The target was a nucleotidyltransferase from Bacteria candidate phyla.

Target sequence: MYRGTFSQDKGDLPVASKKDKVIREIKTLVKTLGEKGISIKVAYLFGSYARGNPNEWSDIDILLVSDNFCGIRFYDVEKLLPLTRGYNNLIEFHPLKTEDFNTKDLFIKEILDTGIRIR

Starting minibinder: METNEELSRRYHRIIVLGAPDPLLKAKKQLKLHQYILKSRNLSPRRRRQVEIYIEITKKFIKKMEQ

The predicted pose of the binder on its target:
């Protein structure tokens, strides 16, 4: 008489399943960063993964906004690398200090227009 | 204390030379940073930092493709 929950099969989804896996990995990464002292206020997935047409070499582009970044891209990326070991090595970090997160910047406007909000 | 040149060269070593395929990574880095220069509102100091890194990356690509 019971209808089983096993009638749903999530494992067979093709491209959408890959995007969903990436989004879940990024959510876990954001949580981990918070536990390690980098509180993420805003996060976006953008680029080819957000558009739904990545190839096997495509970066996973993520925007990360935090007060804990200093605003010098190279220092902020270097800060992230040891904290995110074991995550997908195709991830390309785009850290921003909170005060630099504004829509007058064409880079940021494009991400807001075409990206997928994670946080 | 660290100059823009010193920072850019260290970043190249960590990001590009540390990648599984340094030439592919360098090409991706070049494309990304050229886009950053075009699309971001950067202070003159930050713009100069990115410009130096682009030149280092271009020279590396040229060397690897000889």
């Amino acid at each position: 008489m019971y209808r089983g929950t096993f009638s749903q099969d999530k494992g067979d989804l093709p491209v959408a399943s890959k995007k969903d896996k990436v989004i879940r990995e990024i959510k876990t990464l954001v949580k981990t960063l918070g536990e390690k002292g980098i509180s993420i206020k805003v996060a976006y997935l953008f680029g080819s993964y957000a558009r739904g047409n990545p190839n096997e070499w495509s970066d996973i582009d993520i925007l990360l906004v935090s007060d804990n970044f200093c605003g010098i891209r190279f220092y902020d990326v270097e800060k992230l690398l040891p904290l995110t070991r074991g995550y997908n090595n195709l991830i390309e970090f785009h850290p921003l200090k909170t005060e630099d997160f504004n829509t007058k910047d064409l880079f940021i406007k494009e991400i807001l227009d075409t990206g997928i909000r994670i946080r | 204390m660290e100059t823009n040149e010193e920072l850019s060269r260290r970043y190249h070593r960590i990001i590009v030379l540390g990648a599984p395929d340094p030439l592919l990574k360098a090409k991706k880095q070049l494309k990304l940073h050229q886009y950053i220069l075009k699309s971001r509102n950067l202070s003159p100091r930050r713009r100069r930092q990115v410009e130096i890194y682009i030149e280092i990356t271009k020279k590396f690509i040229k060397k690897m493709e000889q």

Every structure and binding outcome here was computed, and none was measured.

The first design combined R10Y, K28L and S39T, and its affinity was estimated to be far lower than that of the starting binder. Binder Arg10 had formed a salt bridge with target Glu78, while Lys28 had paired with target Asp59 and hydrogen bonded to the Trp57 backbone. Ser39 had made backbone hydrogen bonds to target Leu106 and Phe107. The variant could not be placed reliably, so the loss of the charge pairs was only a plausible cause. The start remained the working design.

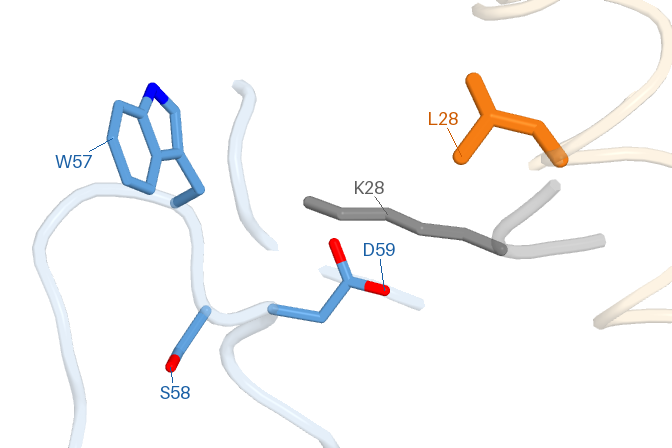
K28L laid onto the earlier pose near target Trp57 and Asp59, with the old side chain gray, the new one orange and target residues blue. Each close-up shows one of several predicted models, with close polar atoms joined by dashes; only those that persist from model to model count as bonds in the text.

For H33W with Y53V, the predicted consequence was greatly weakened binding. Binder His33 and Tyr53 had both rested against target Phe74, and His33 had also hydrogen bonded to target Arg73. No trustworthy complex emerged. Tryptophan may have crowded the site, while valine may have been too short to reach the ring.

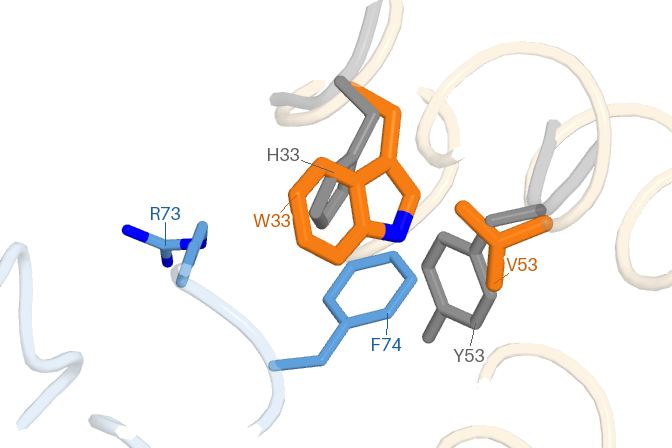
H33W and Y53V beside target Arg73 and Phe74.

One would have expected the L7F and Q49N design to bind far more weakly than the working design. Binder Leu7 had nestled against target Phe74 and Tyr75, with Gln49 also touching Phe74. The new arrangement was uncertain, but a bulkier residue on one side of that ring and a shorter one on another could have spoiled the fit.

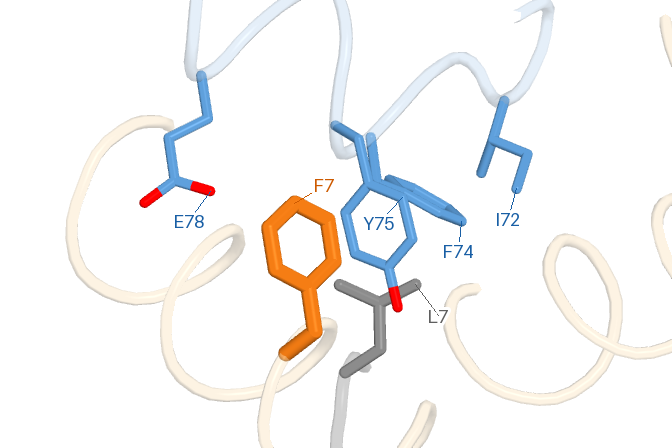
L7F near target Ile72, Phe74, Tyr75 and Glu78.

With R10Q, H33D and S39Q, modelled binding fell well short of the working design. Binder Asp33 formed a salt bridge with target Arg73, but Gln10 traded the Glu78 bridge for contact with Phe74, and Gln39 lay against target Asp105 and Leu106 without holding Phe107. The binder shifted, and its Tyr11 and Ile14 also left Glu78. The new charge pair apparently could not make up for these losses.

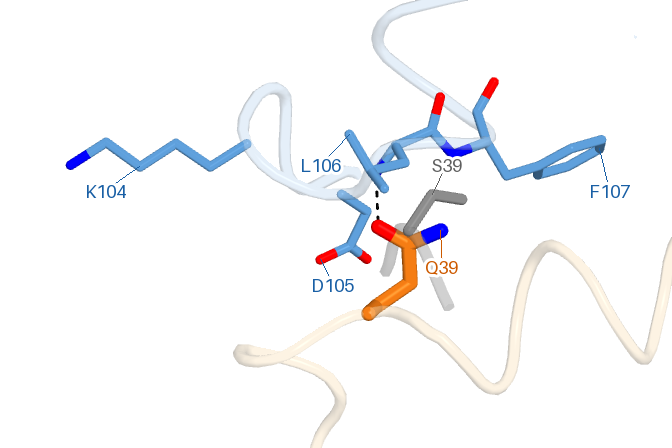
S39Q near target Asp105, Leu106 and Phe107, with the old binder laid onto the new pose.

The affinity of the R46Y and Y53I design was estimated to be lower than that of the working design. In the binder's third helix, position 46 moved from target Ile72 to Arg73, while Ile53 still touched Phe74. Binder His33 and Ile36 both lost their hold on Arg73, suggesting that the tyrosine may have displaced useful partners.

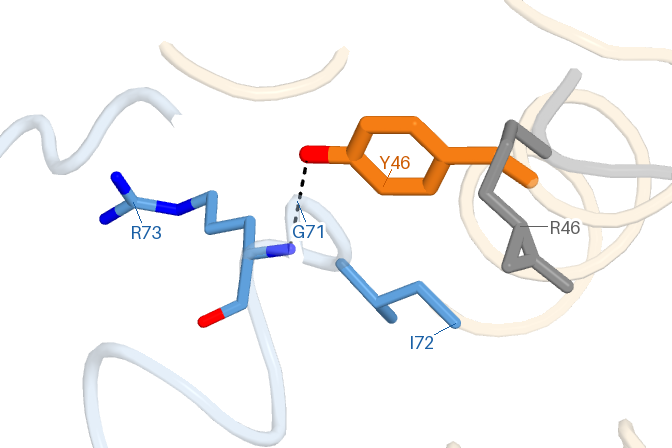
R46Y beside target Gly71, Ile72 and Arg73.

R10K, L32R and I36V together resulted in much weaker computed binding, with no dependable placement of the binder. Its Leu32 had sat against target Glu92 and His94, Ile36 against Arg73, and Arg10 opposite Glu78. An arginine near Glu92 might look attractive, but a long charged side chain can fit badly where leucine packed. No single replacement could be blamed.

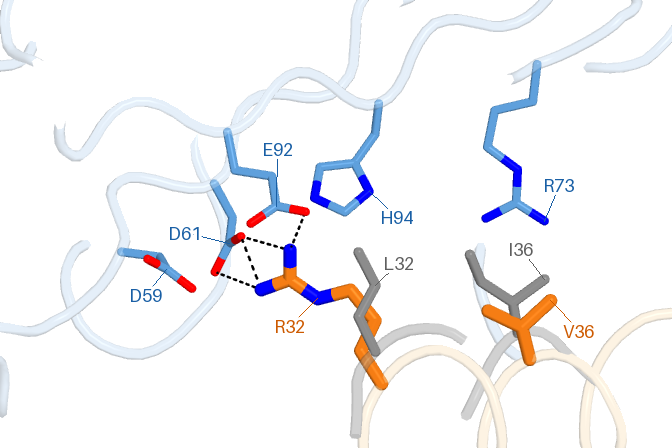
L32R and I36V near target Arg73, Glu92 and His94.

The L24R, S39Y and N41I design was expected to bind more tightly than the working design. In the binder's second helix, Leu24 had only grazed target Trp57, whereas Arg24 lay against it, a pairing that suits arginine's flat, charged end. Tyr39 gave up serine's backbone hydrogen bonds but packed against target Leu106 and Phe107. In the following loop, Ile41 lost a hydrogen bond to target Lys104, kept its backbone bond to Asp105 and leaned on both residues. The added packing probably helped, although the credit could not be divided. This became the working design.

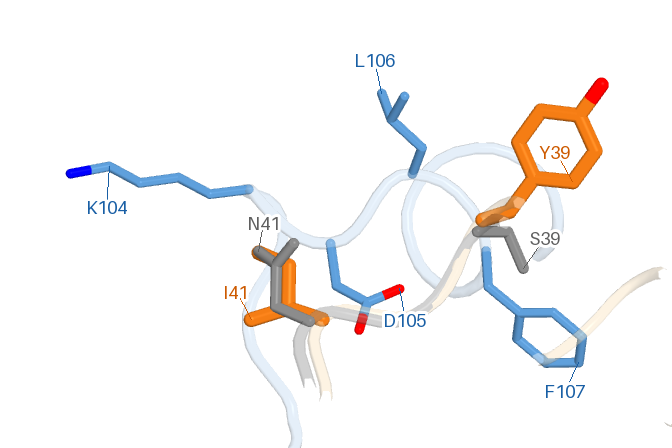
S39Y and N41I along target Lys104, Asp105, Leu106 and Phe107.

Adding R10Q and Y11L gave a design whose predicted binding underperformed the new working design. Binder Gln10 again exchanged the salt bridge to target Glu78 for contact with Phe74. Tyr11 had spanned target Phe74 and Val77, whereas Leu11 touched Arg73 and Phe74. Some second-helix contacts also disappeared, so the first-helix residues may have helped to position the whole binder.

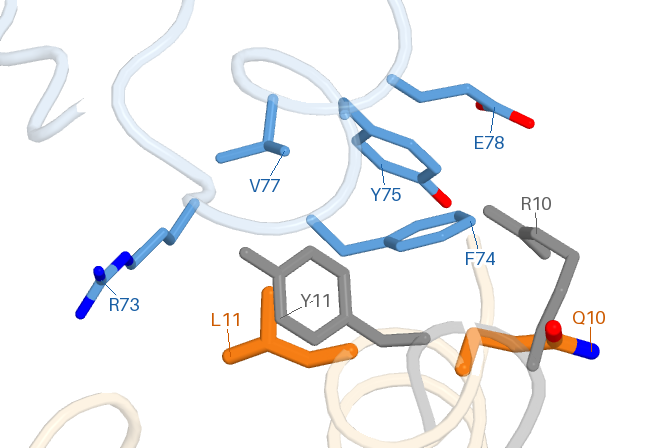
Y11L and R10Q near target Phe74, Val77 and Glu78.

For I36Y with R40N, estimated affinity was far below that of the working design. Binder Tyr36 kept contact with target Arg73 and also reached Phe107. Asn40 still touched target Asp105, but lacked the salt bridge and the Phe107 contact that arginine had provided. A short, neutral amide seemed a poor substitute opposite that acidic loop residue.

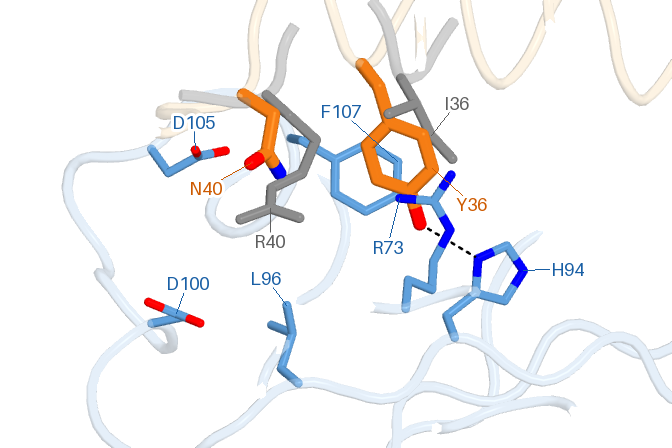
R40N and I36Y near target Arg73, Asp105 and Phe107.

The modelled consequence of P20Y and R24W was sharply weakened binding. Binder position 20, in a loop, had no consistent partner before or after. Trp24 merely brushed target Trp57, Asp59 and Leu90, where arginine had packed against Trp57. The binder moved, and its Lys28 lost both the Trp57 backbone bond and the Asp59 salt bridge, perhaps because the bulky ring fitted poorly nearby.

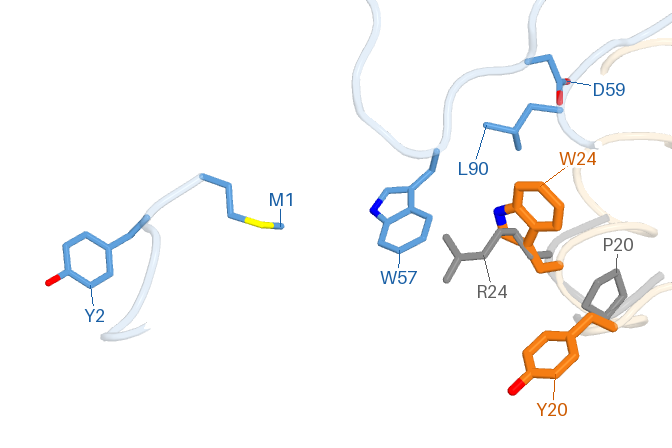
R24W and P20Y with target Trp57, Asp59 and Leu90.

One would have expected G18Q with I41H to bind more weakly than the working design. Binder position 18 made no lasting target contact in either form. His41 retained the backbone bond to target Asp105 but lost isoleucine's packing on Lys104 and Asp105, and binder Arg46 left target Gly71. The lost packing was a likely cause, though replacing glycine could also have affected the fold.

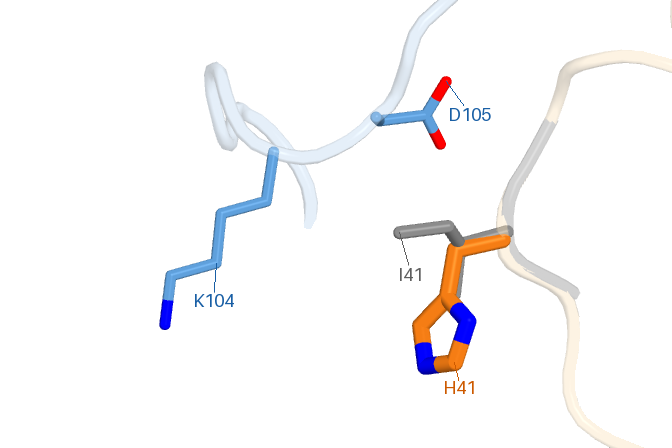
I41H beside target Lys104 and Asp105.

The E2I, P20I and R40H design trailed the working design by a wide margin in predicted binding. Binder Ile2 lost glutamate's hydrogen bond to target Tyr75, and Ile20 hardly reached target Asn89. His40 still touched target Asp105 and Phe107, but a hydrogen bond replaced the salt bridge. As with Asn40, this hinted that the positive charge mattered.

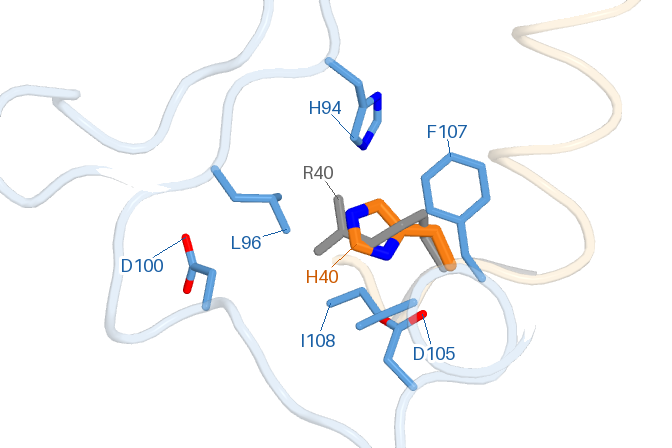
R40H near target Asp100, Asp105 and Phe107.

With E2Q, R24E and I36L, affinity was estimated to be much lower than that of the working design. Binder Gln2 hydrogen bonded to target Tyr75 through its backbone, and Leu36 touched target Phe107 as well as Arg73. The clearest loss was at position 24, where glutamate no longer engaged target Trp57. Its negative charge may also have been unwelcome near target Asp59.

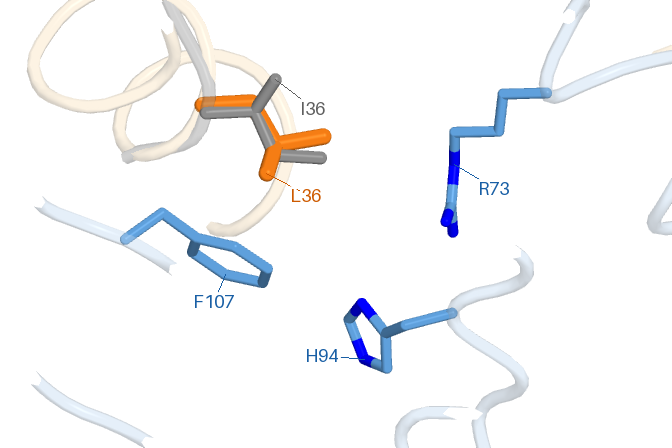
I36L near target Arg73, His94 and Phe107.

Q49L and Y53F had the predicted effect of strengthening binding. In the working design, binder Gln49 had only skimmed target Ile72 and Phe74, whereas Leu49 packed against Phe74. Phe53 kept tyrosine's contact with the same ring while shedding the hydroxyl. Together they presumably gave it a more hydrophobic seat on the third helix. Both were carried into the working design.

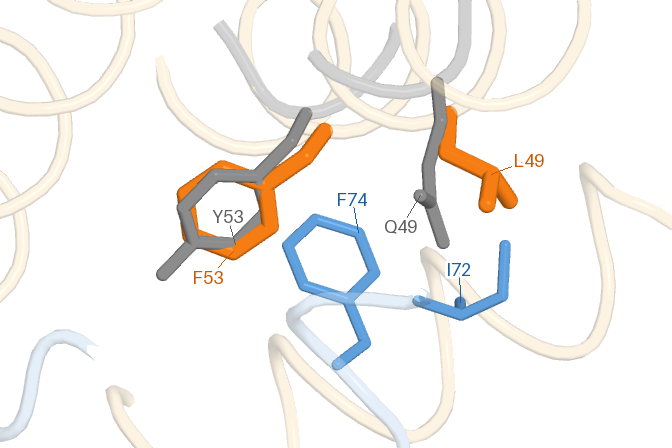
Q49L and Y53F beside target Ile72 and Phe74.

The Y11S and L49W design was expected to bind far more weakly than this updated working design. Both new binder residues touched target Phe74, but serine did not reach Val77 as tyrosine had. Binder His33 and Ile36 also lost their contacts with target Arg73. Shrinking one wall around Phe74 while enlarging another may have distorted the site.

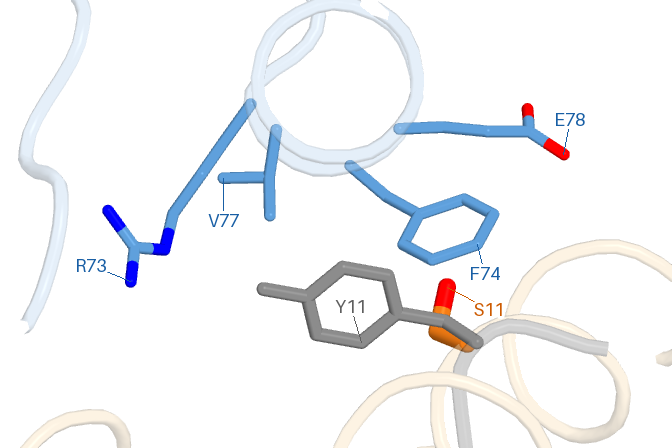
Y11S near target Arg73, Phe74, Val77 and Glu78.

With R24K, R45V and L49P, computed binding roughly paralleled the working design, which was kept. Binder Lys24 made only glancing contact with target Trp57, position 45 stayed peripheral, and Pro49 still met target Phe74. Binder Arg46 gained a salt bridge to target Glu99, while Ile14 lost contact with Glu78. Gains and losses may have cancelled, but the contacts did not explain why a proline was tolerated in a helix.

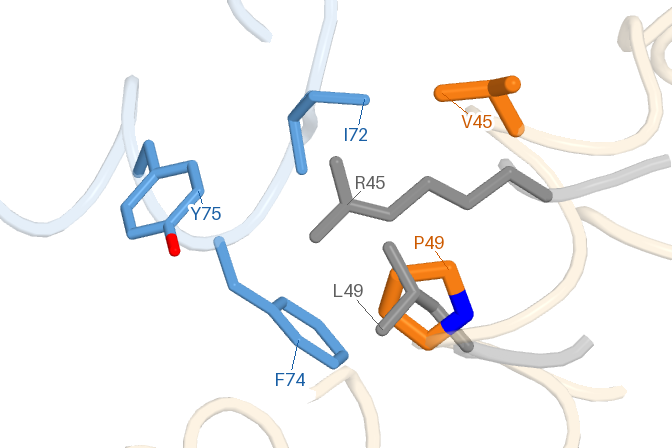
L49P and R45V near target Ile72, Phe74 and Tyr75.

The affinity of the S8E, Y11N and L49F design was estimated to be far lower than that of the working design, and its binding geometry was unresolved. Binder Ser8 had scarcely touched target Phe74, while Tyr11 and Leu49 had packed against it. The result fitted a need for a large ring at position 11, although the added charge or the bulkier Phe49 could also have contributed.

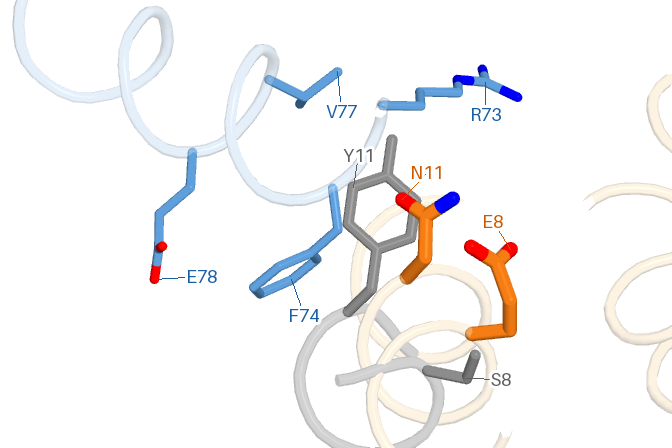
Y11N and S8E near target Phe74, Val77 and Glu78.

For R24M with I36D, the predicted consequence was weakened binding. Binder Met24 preserved contact with target Trp57, but Asp36 barely reached target Arg73 despite its opposite charge. Binder His33 lost its hydrogen bond to Arg73, and Arg40 and Ile41 lost some packing on the target's loop. Isoleucine's nonpolar bulk seemed more useful here than a possible charge pair.

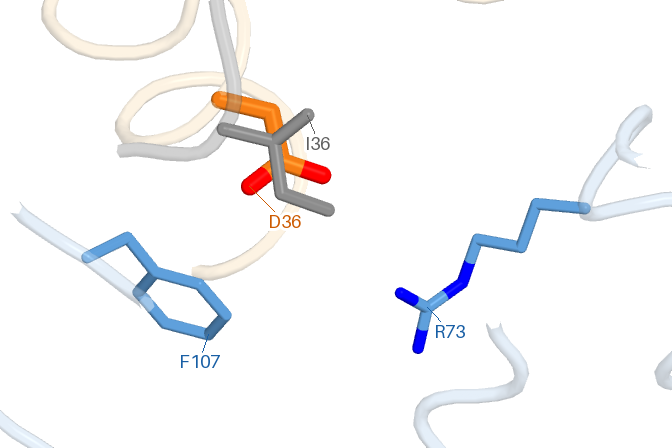
I36D near target Arg73 and Phe107.

The best design overall carried L24R, S39Y, N41I, Q49L and Y53F. It was predicted to bind far better than the start, with a confidently modelled interface.

Final sequence: METNEELSRRYHRIIVLGAPDPLRKAKKQLKLHQYILKYRILSPRRRRLVEIFIEITKKFIKKMEQ

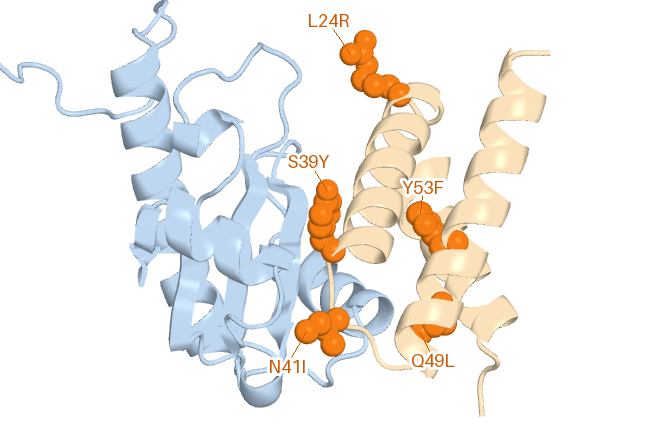
The whole final complex, with the target pale blue, the binder pale orange and side chains that differ from the start as orange spheres.

Taken together, the predictions favored a largely hydrophobic seat for target Phe74, built from binder Leu7, Tyr11, His33, Leu49 and Phe53. They also favored packing along the target stretch from Lys104 to Phe107, supplied by binder Tyr35, Tyr39 and Ile41. Between these patches, the best design kept aliphatic Leu32 against target Glu92 and His94, and held target Arg73 with Ile36 and a hydrogen bond from His33. Positive binder residues met the target's acids: Arg10 with Glu78, Lys25 with Glu92, Lys28 with Asp59, Arg40 with Asp105 and Arg46 with Asp100. Binder Arg24 suited target Trp57, with lysine tolerated in one combination.

The predictions disfavored designs that removed the charge at binder positions 10, 28 or 40, shrank Tyr11, replaced Leu32, His33 or Ile36, lost the ring at 53, or put tryptophan or glutamate at 24. Large aromatics at 49 also appeared only in designs with much weaker predicted binding. Because the replacements always came in groups, each of these preferences remained an inference.